# Fitting a nanobody to a Deinococcus SCP domain-containing protein

A glutamate on one strand of this target, an SCP domain-containing protein from Deinococcus, takes hydrogen bonds from both side chain and backbone of the starting nanobody's CDR2. Nearby, CDR3 pairs with the target's backbone along a hydrophobic stretch.

Target sequence: MTPTRVRLPLRPLVTGLLAAALGSAALAGGGTAPLNTAPQTTAPFGCRPGYVRPDFRALTAQLTQARALWARQRPASYTYDVNQIAAPVLFPGTRVTVSGGRVTRTTLAPGQEGTVNPALSARTMDARFNEMAATLKAQAKAPCPIVRQSFDPAYGYPTRFASGLGDEGIMDGFGEWTISNFTVN

Starting nanobody: QVQLQESGGGLVQPGGSLRLSCAASGFTISDYHMSWVRQAPGEGREWVSYISLSLGMTYYADSVKGRFTIARDNVKNTLYLLMDSLKSDDTAVYYCARLVNKEVRIFEESAVDVWGQGTQVTVSS

Backbone model:
Amino acid sequence: MTPTRVRLPLRPLVTGLLAAALGSAALAGGGTAPLNTAPQTTAPFGCRPGYVRPDFRALTAQLTQARALWARQRPASYTYDVNQIAAPVLFPGTRVTVSGGRVTRTTLAPGQEGTVNPALSARTMDARFNEMAATLKAQAKAPCPIVRQSFDPAYGYPTRFASGLGDEGIMDGFGEWTISNFTVN
Amino acid sequence: QVQLQESGGGLVQPGGSLRLSCAASGFTISDYHMSWVRQAPGEGREWVSYISLSLGMTYYADSVKGRFTIARDNVKNTLYLLMDSLKSDDTAVYYCARLVNKEVRIFEESAVDVWGQGTQVTVSS
Repeated sequence: MTPTRVRLPLRPLVTGLLAAALGSAALAGGGTAPLNTAPQTTAPFGCRPGYVRPDFRALTAQLTQARALWARQRPASYTYDVNQIAAPVLFPGTRVTVSGGRVTRTTLAPGQEGTVNPALSARTMDARFNEMAATLKAQAKAPCPIVRQSFDPAYGYPTRFASGLGDEGIMDGFGEWTISNFTVN
Repeated sequence: QVQLQESGGGLVQPGGSLRLSCAASGFTISDYHMSWVRQAPGEGREWVSYISLSLGMTYYADSVKGRFTIARDNVKNTLYLLMDSLKSDDTAVYYCARLVNKEVRIFEESAVDVWGQGTQVTVSS
């Protein structure tokens, strides 16, 4: 006789995402907007139905181009808001101030509740680029990688990043962050 | 005012399909994490599906994986649940849910700040 209820143990999902060893301190979650690939396609072994492998050469080229734009456009001081999930845990939106190439302040974004987690949120854009590049390199070796990224067309800073695994058996282990309210100080 | 309104439920035979809609007003759905939750008669709530705020990362309960698809249409500000290969065990009231923007686990009632009124799905022969 066993109490076979699978309680969700308090295994920190945060640890699980970071333990994916993607080399990113940012929440390296995988993901796509569901492209609604409704027909099941044959995916690589162990991947979920409808899985399509990302084109990592294209992703790397996009990242490199955006980083070059950022290098030309970056202000000496700026502020942004970040929203993050390390599935299944949502984190409060956080306002990050960067000056002189370093984070100088992290606070809750307007209307948010809870406690700021600087280990997840306190990043310069250069740090985010470094972690995205490391994540792309690691994910290119994974069996069912999911990666999405987007960049600001005027400044080049990343606006969205998501990374994880499209393994049919994995219910957690993705992360996503989005950046908004970018302001030059 | 913030509202969620579900529609598209009904009676369907086993193996059939339905599309549920959840029209959002008073906020932009792509600014929030969203879920579908169902409750069968006499049972607790089951988190069926989830879609992330910006890039649309999705999750599905094991009971519906491969049969259900969550999607959103940002132009219509509407969340969908496309349900295929319906079984009698899928009979429930289906709720659209908007999740809070604070530190919570997404598969708990404390994660929901706005519930829809629900739409009934009945799968029977």

All structures and changes in binding here are computed, not measured. Numbering runs sequentially along each chain, with no antibody scheme. Each round modifies the parent, meaning the best design so far.

## The CDR2 tip and the flank of CDR3

Round 1 makes L55F in CDR2, and predicted affinity rises relative to the starting design. The leucine lies against target R148, R160, F161, A162 and E176. Phenylalanine adds Q149 but gives up the E176 contacts, including a backbone hydrogen bond. As the pose shifts, binder S52 meets target F174, and binder S54 and N101 hydrogen-bond to target T178 and N83, respectively. A flat ring plausibly covers this arginine-flanked surface better. L55F is carried forward.

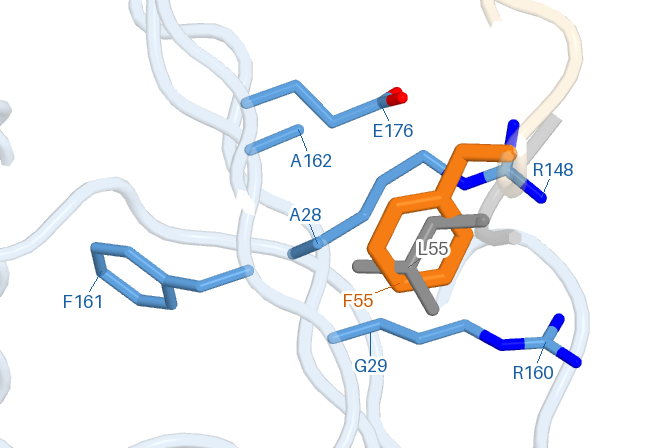
L55F, with the old side chain gray, the new one orange and target residues, including R148, R160, F161 and A162, blue. The close-ups each come from a single predicted structure, whose polar contacts are dashed; the description keeps to bonds found in a majority of the models.

In round 2, incorporating F107V in CDR3 is predicted to reduce affinity. The parent's ring rests on target V6 and L8, while the variant cannot be placed with confidence. Valine may be too short to supply the same hydrophobic contact, and F107 stays.

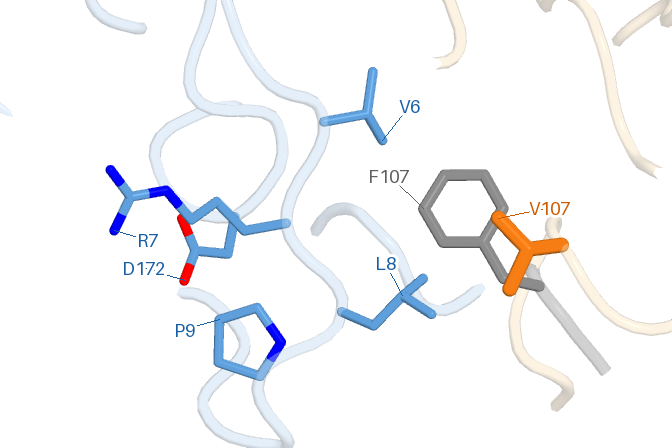
F107V beside target V6, R7, L8, P9 and D172.

## CDR2 along the target's strands

Round 3 tries Y50R, and the modelled complex binds far less tightly than the parent's. Binder Y50 sits against target I85 and F174; with arginine, no reliable pose emerges. Those nonpolar neighbors probably suit an aromatic ring and offer little compensation for burying a charge.

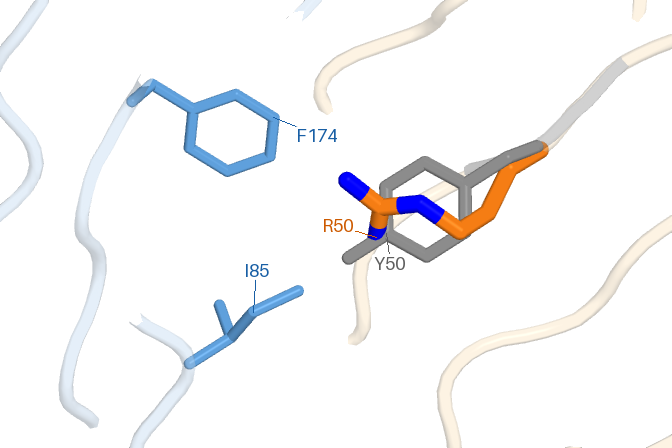
Y50R laid onto the parent's pose, with target I85 and F174.

The predicted verdict on round 4, S54Q, is worse binding. The serine touches target R160 and hydrogen-bonds to T178, while its backbone bonds to E176. The variant has no dependable structure to inspect, but glutamine may be too long for a turn held this close to the target.

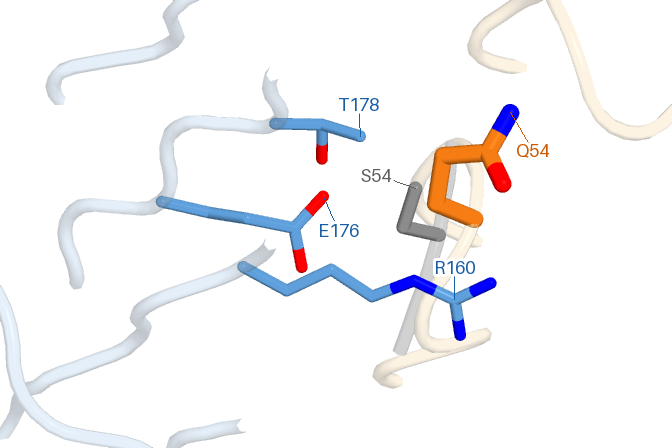
S54Q laid onto the parent's pose, near target R160, E176 and T178.

## CDR3 near target N83 and L90

Round 5 introduces N101K, which is predicted to favor complex formation. Asparagine's hydrogen bond to target N83 gives way to lysine packing against Q112, and the pose moves. Binder W47 meets target M171, and binder S54 and F55 each gain a hydrogen bond to target E176, although S54 stops packing against R160. The benefit may come as much from this reseating of CDR2 as from lysine's longer reach. N101K joins the parent.

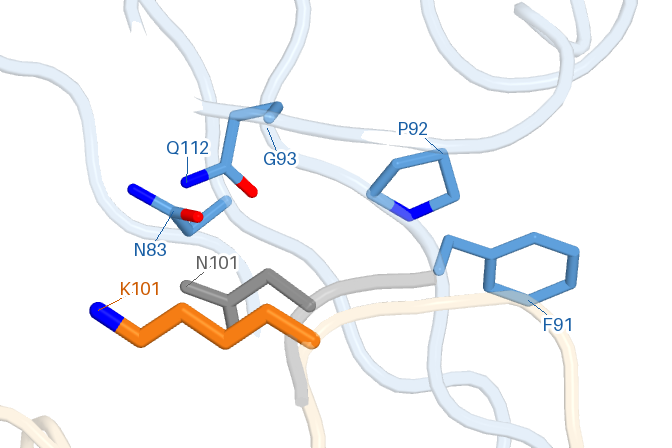
N101K with target N83, F91, P92, G93 and Q112.

In round 6, V104F makes the nanobody a much weaker predicted binder. V104 pairs backbone to backbone with target L90, and the variant finds no convincing pose. Beta-branched valine favors an extended backbone, so a bulky ring may disturb the pairing.

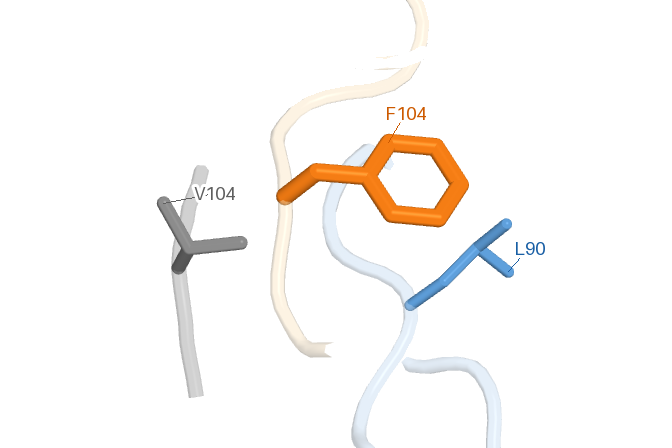
V104F next to target L90.

## Around target F174 and E176

For round 7, consider S52R in CDR2 together with V100L in CDR3: predicted affinity falls sharply. In the parent, S52 lies against target F174 and hydrogen-bonds to E176, whereas V100 only grazes target L90. The variant's placement is uncertain. Arginine could in principle pair with the glutamate but may not fit where serine does, though neither substitution is tested alone.

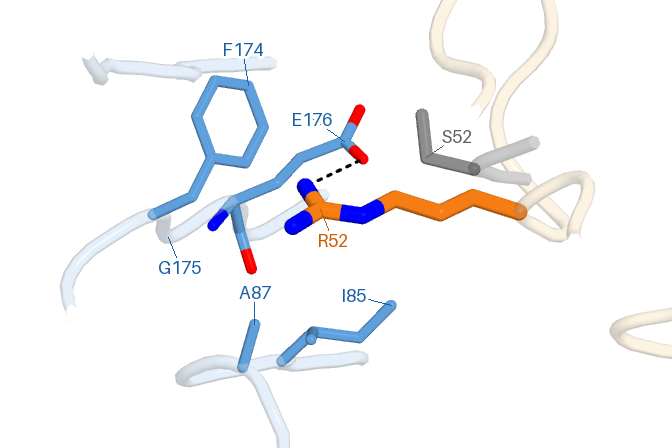
S52R among target I85, A87, F174, G175 and E176.

Incorporating F55Y in round 8 is expected to reduce affinity greatly. Binder F55 contacts target R148, Q149, R160, F161, A162 and E176, yet one added hydroxyl leaves no trustworthy pose. Perhaps that group lacks room, or is buried without a hydrogen-bond partner.

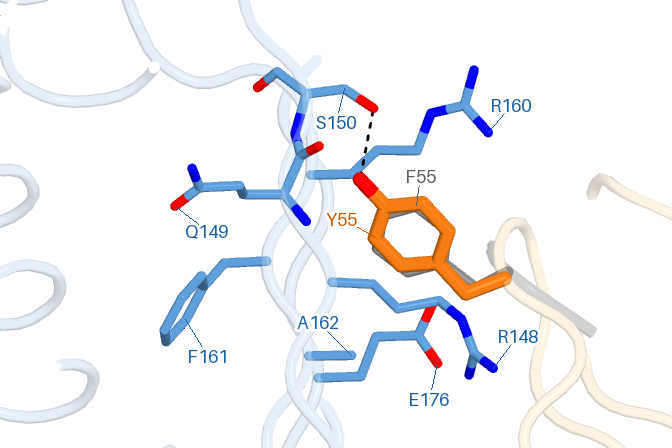
F55Y with target R148, Q149, S150, R160, F161 and A162.

Round 9 combines Y50L and S54T in CDR2, and the computed complex is far weaker than the parent's. Y50 by now rests on target I85, M171 and F174, and S54 hydrogen-bonds with target R160, E176 and T178. The variant cannot be positioned reliably. Lost aromatic surface, crowding by threonine's methyl group, or both could be responsible.

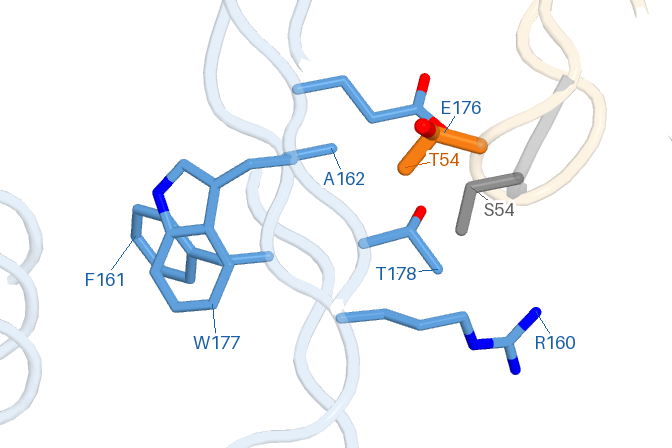
S54T laid onto the parent's pose, near target R160, E176, W177 and T178.

## CDR3 beside target P88

For round 10, R105Y, the computed verdict is weaker binding. The arginine contacts target P88; tyrosine keeps that and adds L10, P12 and V89. However, the pose shifts, and binder W47 and I106 both lose target M171. The local gain apparently fails to pay for the altered fit elsewhere.

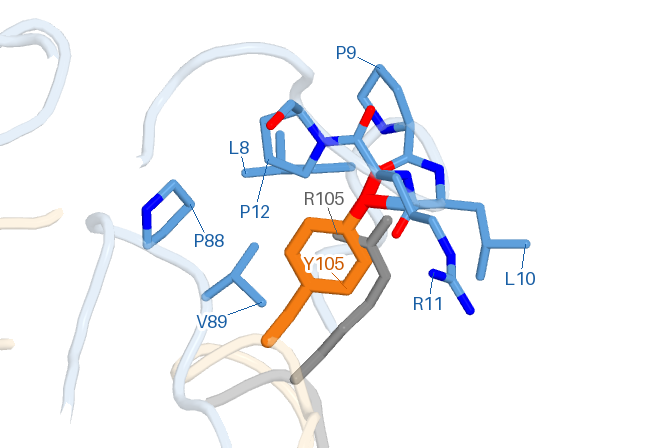
R105Y with target L10, P12, P88 and V89, the parent laid onto the new pose.

Round 11's substitution, I106Y, is predicted to strongly disfavor complex formation. Isoleucine pairs its backbone with that of target P88 and nestles among P88, L90 and M171. No credible pose is found with tyrosine, which may be too long and polar for this hydrophobic niche.

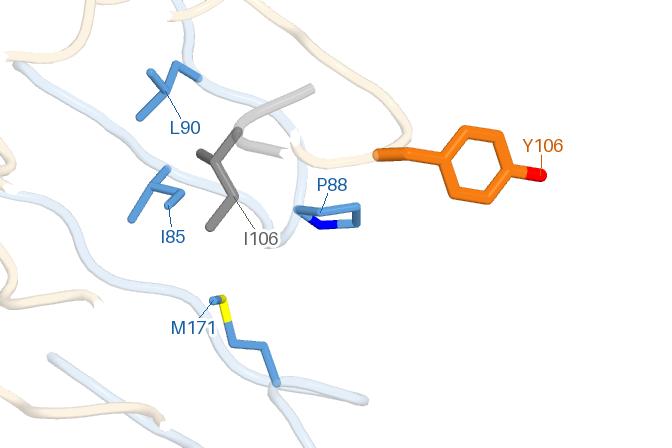
I106Y laid onto the parent's pose, with target I85, P88, L90 and M171.

## The CDR2 turn and the CDR3 rim

In round 12, S54T with K102E renders the binder far less potent in the prediction. Binder S54 holds its hydrogen bonds around target E176, while K102 in CDR3 only brushes target L90, F91, P92 and E113. The variant's pose is unresolved. Threonine features in both this loss and round 9's, which casts suspicion on it, but the new glutamate could also repel E113.

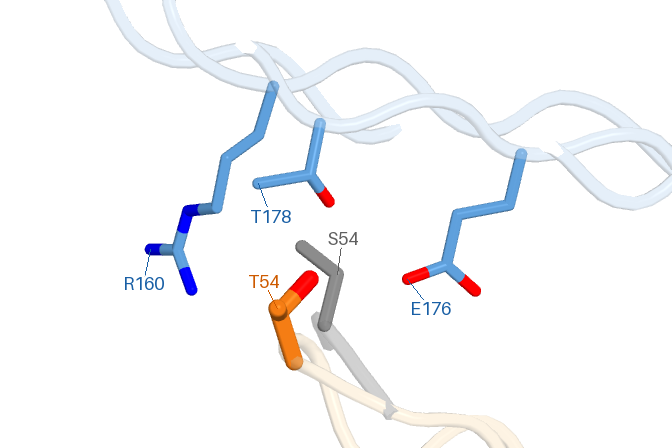
S54T overlaid on the parent's pose, beside target R160, E176 and T178.

Round 13 is the reversion F55L, and predicted affinity drops far below the parent's. Leucine retains target R148, R160 and A162 but loses Q149, F161 and E176. In the shifted pose, binder Y50 leaves target I85, S52 leaves F174, and S54 trades a hydrogen bond to E176 for packing against R160. Together with round 1, this suggests that the ring helps seat the whole loop.

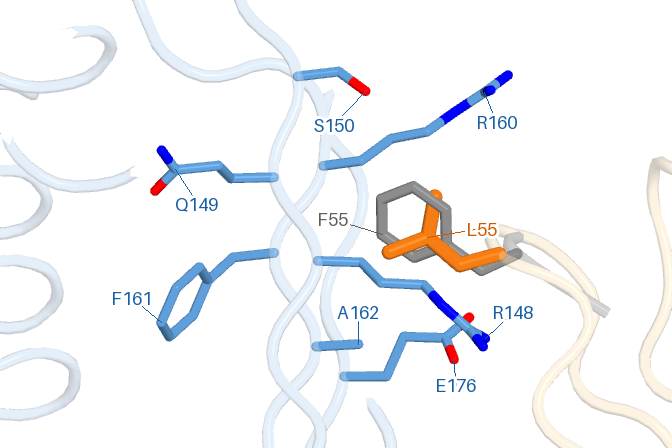
F55L with target R148, Q149, R160, F161, A162 and E176.

Incorporating R105H in round 14 leaves predicted affinity about the same. This CDR3 side chain swaps target P88 for V89. Binder L53 gains a backbone hydrogen bond to target E176, while S54 loses a bond to E176 and picks up packing against R160. The exchanges seem to balance, and the parent keeps R105.

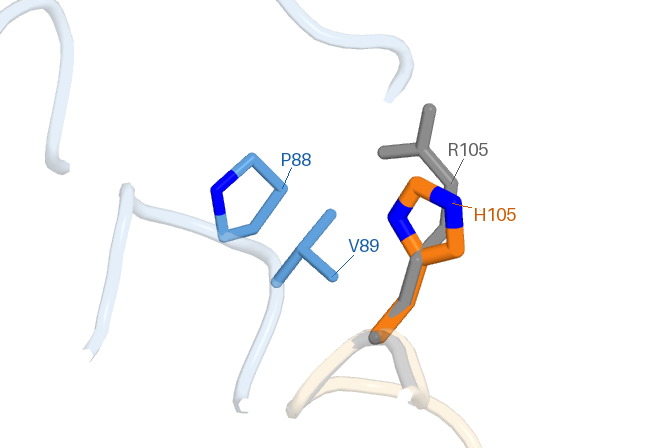
R105H with target P88 and V89, the parent laid onto the new pose.

Round 15 pairs S54G with K102A, and the modelled complex binds far more tightly than the parent's. Glycine gives up serine's side-chain hydrogen bonds but keeps the backbone bonds to target R160 and E176. Alanine, like the lysine before it, only skims target L90, F91, P92 and E113. Binder L53 gains target T178 and F55 gains S150, while W47 loses M171. Glycine may let the turn settle more snugly, which would fit the poor results with glutamine and threonine, but its contribution cannot be separated from alanine's. Both substitutions are kept.

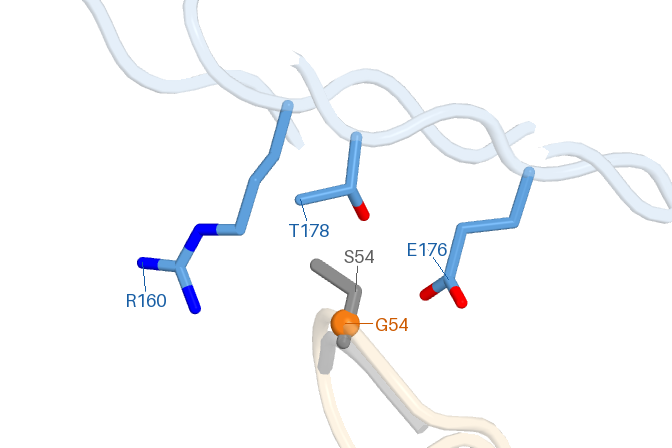
S54G beside target R160, E176 and T178.

## The interface as a whole

The best design carries S54G, L55F, N101K and K102A. Its interface is modelled with confidence, and its predicted binding is far better than the starting nanobody's.

Final sequence: QVQLQESGGGLVQPGGSLRLSCAASGFTISDYHMSWVRQAPGEGREWVSYISLGFGMTYYADSVKGRFTIARDNVKNTLYLLMDSLKSDDTAVYYCARLVKAEVRIFEESAVDVWGQGTQVTVSS

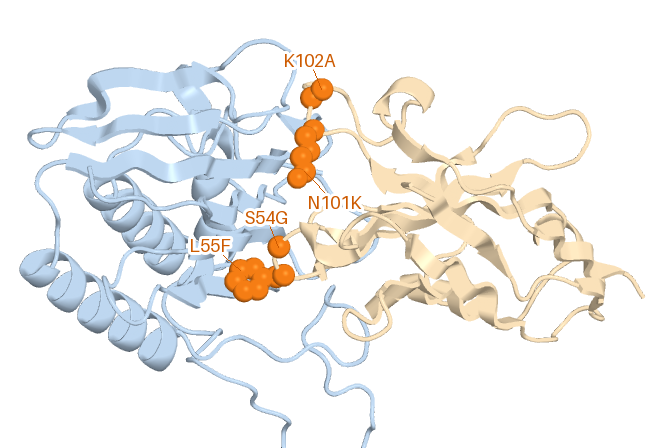
The final complex, with the target pale blue, the binder pale orange and side chains that differ from the start as orange spheres.

The predictions favor a compact CDR2 that hydrogen-bonds to target E176 and R160, with serine at binder position 52 and a very small residue at 54. On either side, they favor aromatic rings: Y50 against target I85, M171 and F174, and phenylalanine, in preference to leucine or tyrosine, at 55 by target R148 and R160.

In CDR3, they favor beta-branched V104 and I106 pairing with the backbone of target L90 and P88, along with phenylalanine at 107 and lysine at 101. Position 105 accepts arginine or histidine, and alanine at 102 does well in the company of G54.

They argue against extra bulk in the CDR2 turn, arginine at 50, and phenylalanine at 104 or tyrosine at 105 or 106, even where the larger side chain reaches more of the target.